A binder at this site on bacterial 6-carboxy-5,6,7,8-tetrahydropterin synthase has to satisfy two kinds of chemistry at once. Alanines and the rings of histidine and tyrosine offer surfaces for nonpolar packing, while nearby serines and charged side chains need polar partners or continued access to water.

Target sequence: MKTSITKICTFAAAHSLPNHQGRCRNLHGHTYTLEVTVEGAIREDGPAAGMVLDFADLEQAIEDLVLSRLDHSYLNEVLEVVPTAEAIAGWVFTVLRQRGLPVTRVRLWESPTSHADVTE

Starting nanobody (VHH): QLQLVESGGGLVQPGGSLRLSCEASGFTFTRGSRYWYRQAPGKQRELVAFIYYSGGANYADSVKGRFTISRDNAKNTVYLQMNSLRPEDTAIYYCAKIEEENGEYTMYWGKGTPVTVSS

Predicted complex (target, then binder):
Amino acid sequence: MKTSITKICTFAAAHSLPNHQGRCRNLHGHTYTLEVTVEGAIREDGPAAGMVLDFADLEQAIEDLVLSRLDHSYLNEVLEVVPTAEAIAGWVFTVLRQRGLPVTRVRLWESPTSHADVTE
Amino acid sequence: QLQLVESGGGLVQPGGSLRLSCEASGFTFTRGSRYWYRQAPGKQRELVAFIYYSGGANYADSVKGRFTISRDNAKNTVYLQMNSLRPEDTAIYYCAKIEEENGEYTMYWGKGTPVTVSS
């Protein structure tokens, strides 16, 4: 049995896609929905017994490492690569994994019907 | 009414220092990143520095080690300390921030403050 937890949050940000042939070449923005999934064994003791990871700890990590940089930002200056949904999701995955979180999936919704996934 | 008001520009000799300020007012979202850009005559506007709400800062290579961006969140003000100024730093300096209104995003710009570095 594999056990995971997911935290969902939103942020608003702007980007431009300079190689695009259409309107996306100009600055525009989205309200993104971000899903972060971590997998792990259920802990048997300590203050997080019965959990993969405390939801509050996961939420705080996302706030400190991700939302503090992405929310109401111009993503082209943050990412150093063209900030497509795929690139943003990849950046989030990398940042959280580098801090030691056992993230197995980042899903980033650019609209209610369009998302990108980054998995291990 | 939404405003970004720059101040602190002027004429300075090479090697001198200036401190630019940009106060934001009327914006409902205050936790976003803040930006300094500059535009020299005949050149495109370029990023100088930006700062996250938490205080993390990023700089263009041409100003690293000489310029320091900071912010006072209680005053909704961002600063650019410019040291060891060179003639190539001569430009109009603009502060900027992202503004969202009804699902539309824009880069909101101040009017700019001129900086001239010459003897």

Residues are numbered sequentially along each chain, not by an antibody scheme. At the start, the binder's CDR3 lies against the target strands carrying Ala12 to Ala14, Gly29 and His30, and shares the target's His72 to Tyr74 loop with CDR1. CDR2 meets target Arg69 and, with the framework, target Glu77. All structures here are computational predictions, and every effect is calculated from their interfaces rather than measured.

## Step 1: Y105F

Y105F, in CDR3, is predicted to be advantageous and becomes the working design. Tyr105 hydrogen-bonds to target Thr31 and the His30 backbone. Phe105 gives up both bonds but covers the same strand residues, so the hydroxyl may not repay the cost of removing it from water.

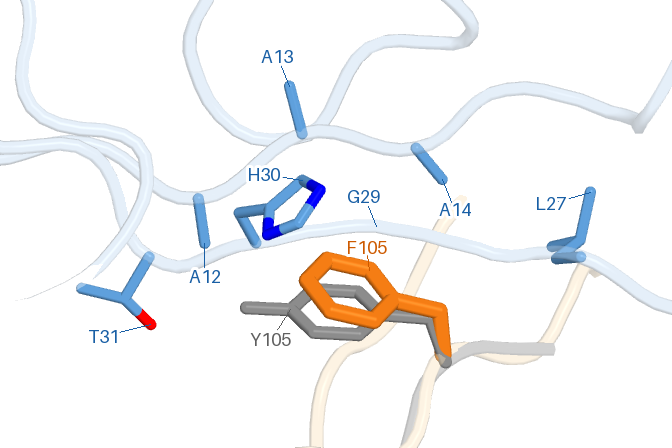
Y105F is shown with the old side chain gray, the new one orange, and target Ala12, Ala13, Ala14, Gly29, His30 and Thr31 blue. Only one of the repeated predictions is pictured each time, with dashes for its possible hydrogen bonds; some don't hold up in repeat predictions, and the text doesn't count them.

## Step 2: F29M and S33G

The CDR1 pair F29M and S33G ranks far worse. In the working design, Phe29 rests on target Asp71 and His72, while Ser33 grazes target Arg69, His72 and Ser73. The variant cannot be placed reliably, so its contacts are unknown and neither mutation can be singled out.

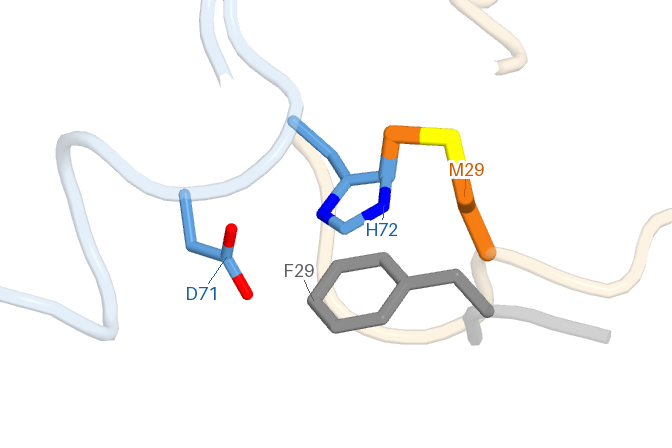
F29M is shown beside target Asp71 and His72.

## Step 3: S33G and E100R

Combining S33G with E100R in CDR3 is predicted to be highly damaging. Glu100 only brushes target His72, and Ser33 is also lightly engaged, yet the variant has no dependable binding mode. Glycine, shared with step 2, may make CDR1 too flexible, though it is never tested alone.

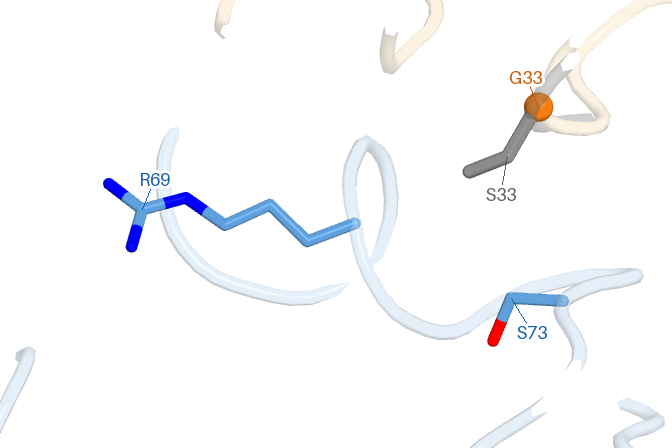
S33G, laid onto the earlier design's pose, appears with target Arg69 and Ser73.

## Step 4: S54N

In CDR2, S54N is predicted to strengthen binding and is carried forward. Ser54 hardly reaches target Ser68. The longer Asn54 packs against it and hydrogen-bonds to both Ser68 and the target's Asp64 backbone, suggesting that an amide suits this polar helix. Elsewhere, binder Ser33 gains hydrogen bonds to target His72 and Ser73, and binder Phe105 adds contact with target His28.

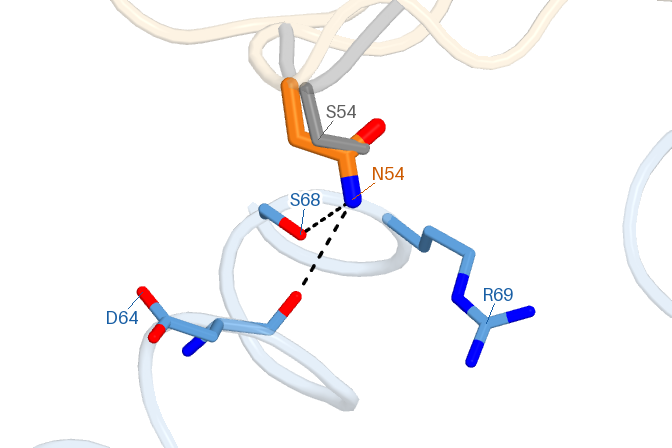
S54N is shown with target Asp64, Ser68 and Arg69.

## Step 5: Y35L

The predicted effect of Y35L, in CDR1, is strongly negative. Tyr35 both packs against target Tyr74 and hydrogen-bonds to its backbone. Leucine has neither the ring nor the hydroxyl, which may be why no convincing complex emerges.

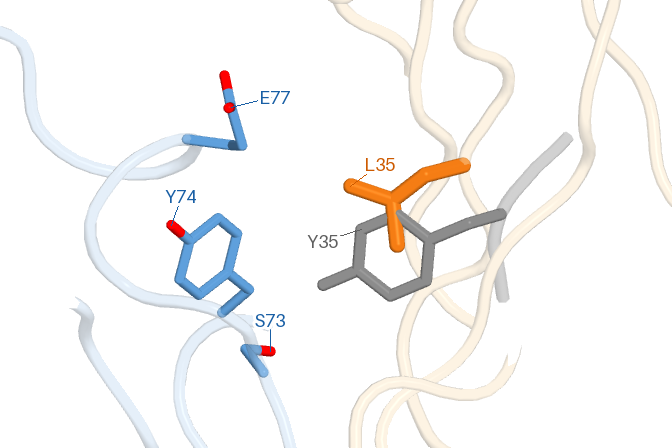
Y35L appears beside target Ser73, Tyr74 and Glu77.

## Step 6: T106L

T106L, in CDR3, ranks far worse. Thr106 skims target Leu27, whereas Leu106 finds no consistent partner, and neighbouring Phe105 loses target His28. These small changes hardly explain so large a drop, although the β-branched threonine may help to shape the loop.

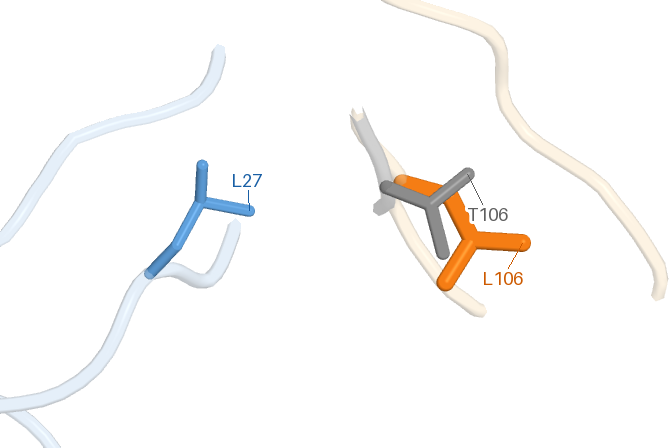
T106L is shown near target Leu27.

## Step 7: M107I

The CDR3 mutation M107I is predicted to be severely deleterious. Met107 lies against target Tyr74, and with isoleucine the binder's placement becomes uncertain. Both side chains are hydrophobic, so shape is the likelier cause: isoleucine is shorter and branches close to the backbone.

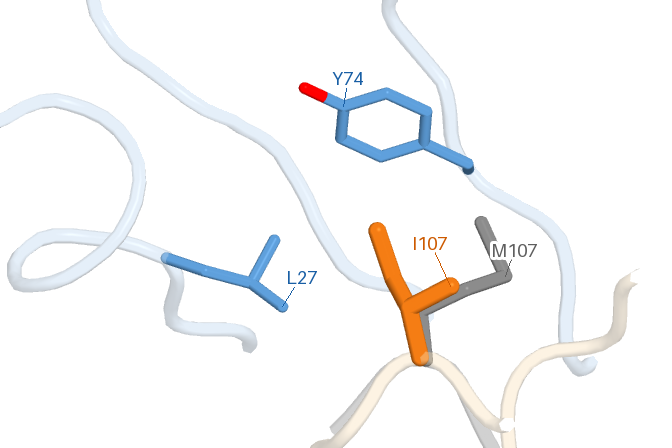
M107I is drawn with target Leu27 and Tyr74.

## Step 8: I98Y

I98Y, also in CDR3, is predicted to weaken binding greatly. Ile98 bridges the target's strand residue Ala14 and its loop residues His72, Ser73 and Tyr74. The variant gives no trustworthy pose, plausibly because tyrosine is too large for this junction.

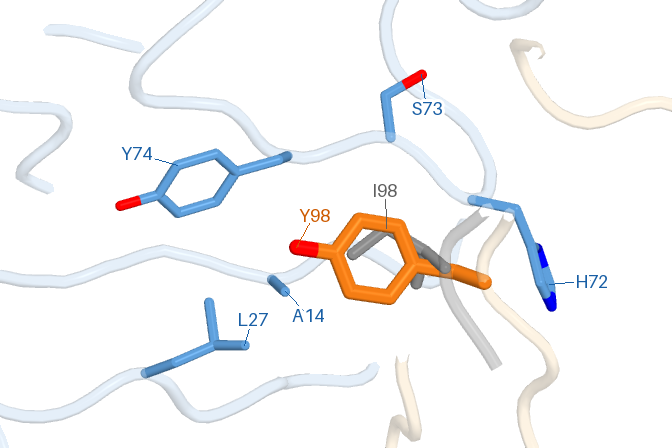
I98Y appears among target Ala14, Leu27, His72, Ser73 and Tyr74.

## Step 9: S33Y and F105M

Together, S33Y in CDR1 and F105M in CDR3 rank far worse. Ser33 sits close against target His72 and Ser73, while Phe105 spreads over the target strands. Tyrosine could crowd the first site and methionine could cover the second poorly, but the variant has no reliable structure and the effects cannot be separated.

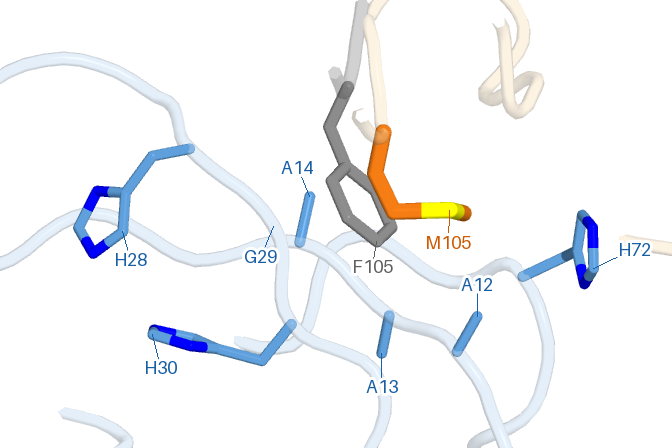
F105M is shown with target Ala12 to Ala14, His28 to His30, and His72.

## Step 10: G32A and S33F

The adjacent CDR1 mutations G32A and S33F are predicted to be very damaging. Gly32 lies just within reach of target Asp71 and His72, and Ser33 hydrogen-bonds to the same loop. No clear binding arrangement remains, perhaps because added bulk at one or both positions prevents this close approach.

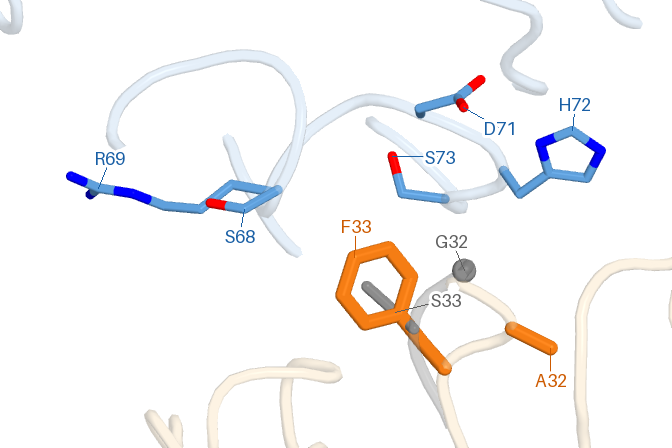
G32A and S33F appear with target Ser68, Arg69, Asp71, His72 and Ser73.

## Step 11: E99Y and M107F

For E99Y with M107F, both in CDR3, the predicted effect is positive, and the pair joins the working design. Neither Glu99 nor Tyr99 holds a persistent target contact. Phe107 keeps methionine's contact with target Tyr74, and binder Tyr53 gains packing against target Ser68. Ring-to-ring packing at 107 is a plausible explanation, but an indirect contribution from position 99 is also possible.

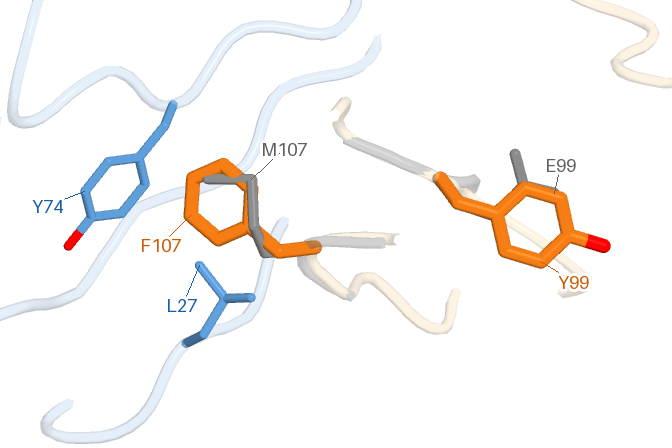
E99Y and M107F are shown with target Leu27 and Tyr74.

## Step 12: F29Q

F29Q, in CDR1, is predicted to be neutral, and the working design keeps Phe29. Glutamine retains the contact with target His72 but loses that with Asp71. An aromatic ring therefore seems dispensable here.

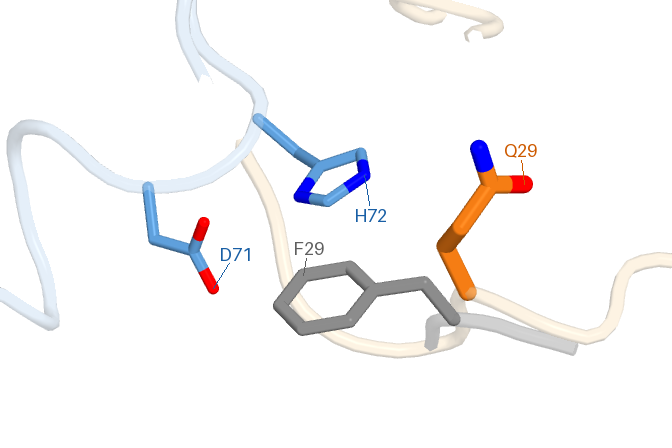
F29Q is drawn beside target Asp71 and His72.

## Step 13: Y52I

With Y52I in CDR2, the design ranks worse. Tyr52 spans target Arg69 and Val78, whereas Ile52 reaches only Arg69. Binder Phe50 picks up Val78, but binder Tyr53 loses its packing on target Ser68, and binder Ser33 loses its backbone bond to target His72 and its packing on Ser73. The ring appears to help seat both CDR1 and CDR2.

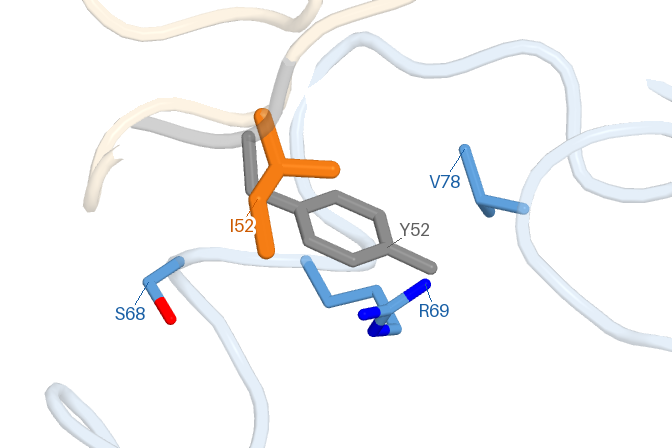
Y52I is shown with target Ser68, Arg69 and Val78.

## Step 14: I98F

I98F, in CDR3, is predicted to be strongly deleterious. Isoleucine's fit between target Ala14 and the His72 to Tyr74 loop gives way to an unresolved binding mode. Since tyrosine behaves similarly, the problem is probably the bulk of the ring rather than a hydroxyl.

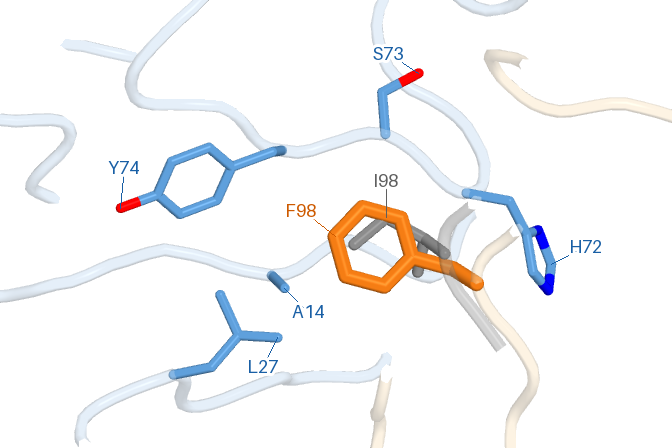
I98F appears among target Ala14, Leu27, His72, Ser73 and Tyr74.

## Step 15: F29S and Y52T

Pairing F29S in CDR1 with Y52T in CDR2 is predicted to weaken binding sharply. Ser29 keeps target His72 but loses Asp71, and Thr52 keeps target Arg69 but loses Val78. A new salt bridge from binder Arg31 to target Asp71 evidently does not compensate. Steps 12 and 13 make position 52 the likelier cause, though neither of these mutations is tested alone.

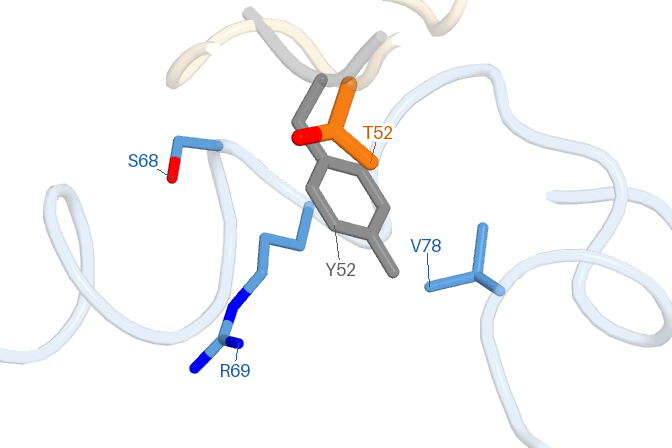
Y52T is drawn with target Ser68, Arg69 and Val78.

## Step 16: S33V and F105Y

S33V in CDR1, with the CDR3 reversion F105Y, ranks far worse. Val33 still touches target Ser73 but lacks serine's hydrogen bonds to it and to His72. Tyr105 keeps the strand packing and regains its bond to the target's His30 backbone. Meanwhile, binder Tyr52 loses target Val78, and binder Tyr53 loses its packing and backbone bond with target Ser68. Valine may unseat the binder, and step 1 suggests that the reversion also costs something.

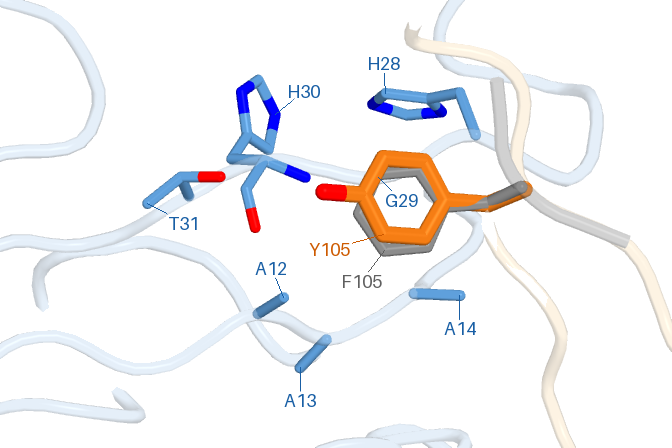
F105Y is shown with target Ala12 to Ala14 and His28 to Thr31.

## Step 17: Y52F and Y53D

The CDR2 pair Y52F and Y53D is predicted to be tolerated, ranking about level, and is not adopted. Phe52 still spans target Arg69 and Val78, suggesting that the ring matters more than the hydroxyl. Asp53 loses packing on target Ser68 but keeps the bond between their backbones. Binder Phe29 also loses target Asp71, and binder Asn54 its bond to target Asp64, with no evident net cost.

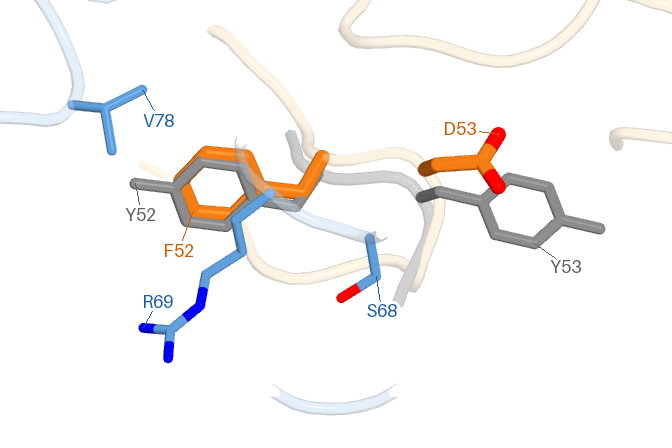
Y52F and Y53D appear beside target Ser68, Arg69 and Val78.

## The resulting design

The best design overall is that of step 11, carrying S54N, E99Y, Y105F and M107F. It ranks far better than the start, and its interface is predicted with confidence.

Final sequence: QLQLVESGGGLVQPGGSLRLSCEASGFTFTRGSRYWYRQAPGKQRELVAFIYYNGGANYADSVKGRFTISRDNAKNTVYLQMNSLRPEDTAIYYCAKIYEENGEFTFYWGKGTPVTVSS

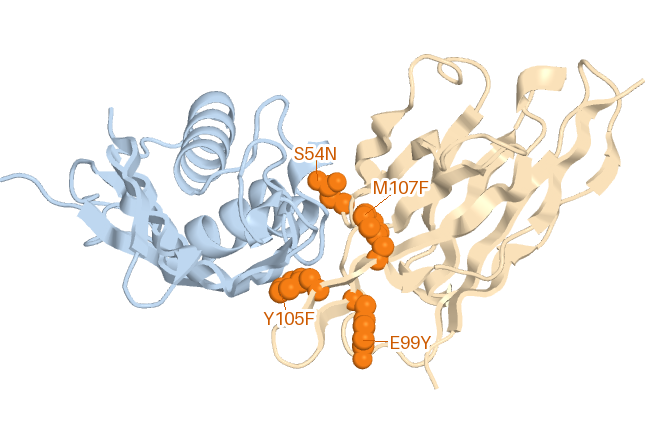
The final complex is shown with the target pale blue, the binder pale orange, and side chains that differ from the start as orange spheres.

## What this target wants

The predictions favor a closely fitted hydrophobic CDR3. Phenylalanine at binder position 105 covers the target strands and ranks above tyrosine despite making fewer hydrogen bonds. Binder Ile98 fills the junction of strand and loop, and joins Tyr35 and Phe107 around target Tyr74, with Tyr35 also bonding to its backbone. Methionine serves at 107 too, and phenylalanine's advantage is seen only alongside E99Y.

On the polar side, the models favor a small hydrogen-bonding serine at binder position 33, against target His72 and Ser73, although every replacement comes with a second mutation. They also favor an aromatic ring at binder position 52 across target Arg69 and Val78, and asparagine at 54 beside target Asp64 and Ser68. Binder Leu47 and Phe50 pack against target Glu77, and binder Arg31 forms a salt bridge with target Glu63, but these positions are untested. Binder positions 29 and 53 appear able to accept some polar residues.

The predictions argue against aromatic rings at 98, leucine at 35 or 106, isoleucine at 107, and short branched side chains at 52. Keeping a position hydrophobic does not seem to be enough here, as the side chain's shape also has to fit.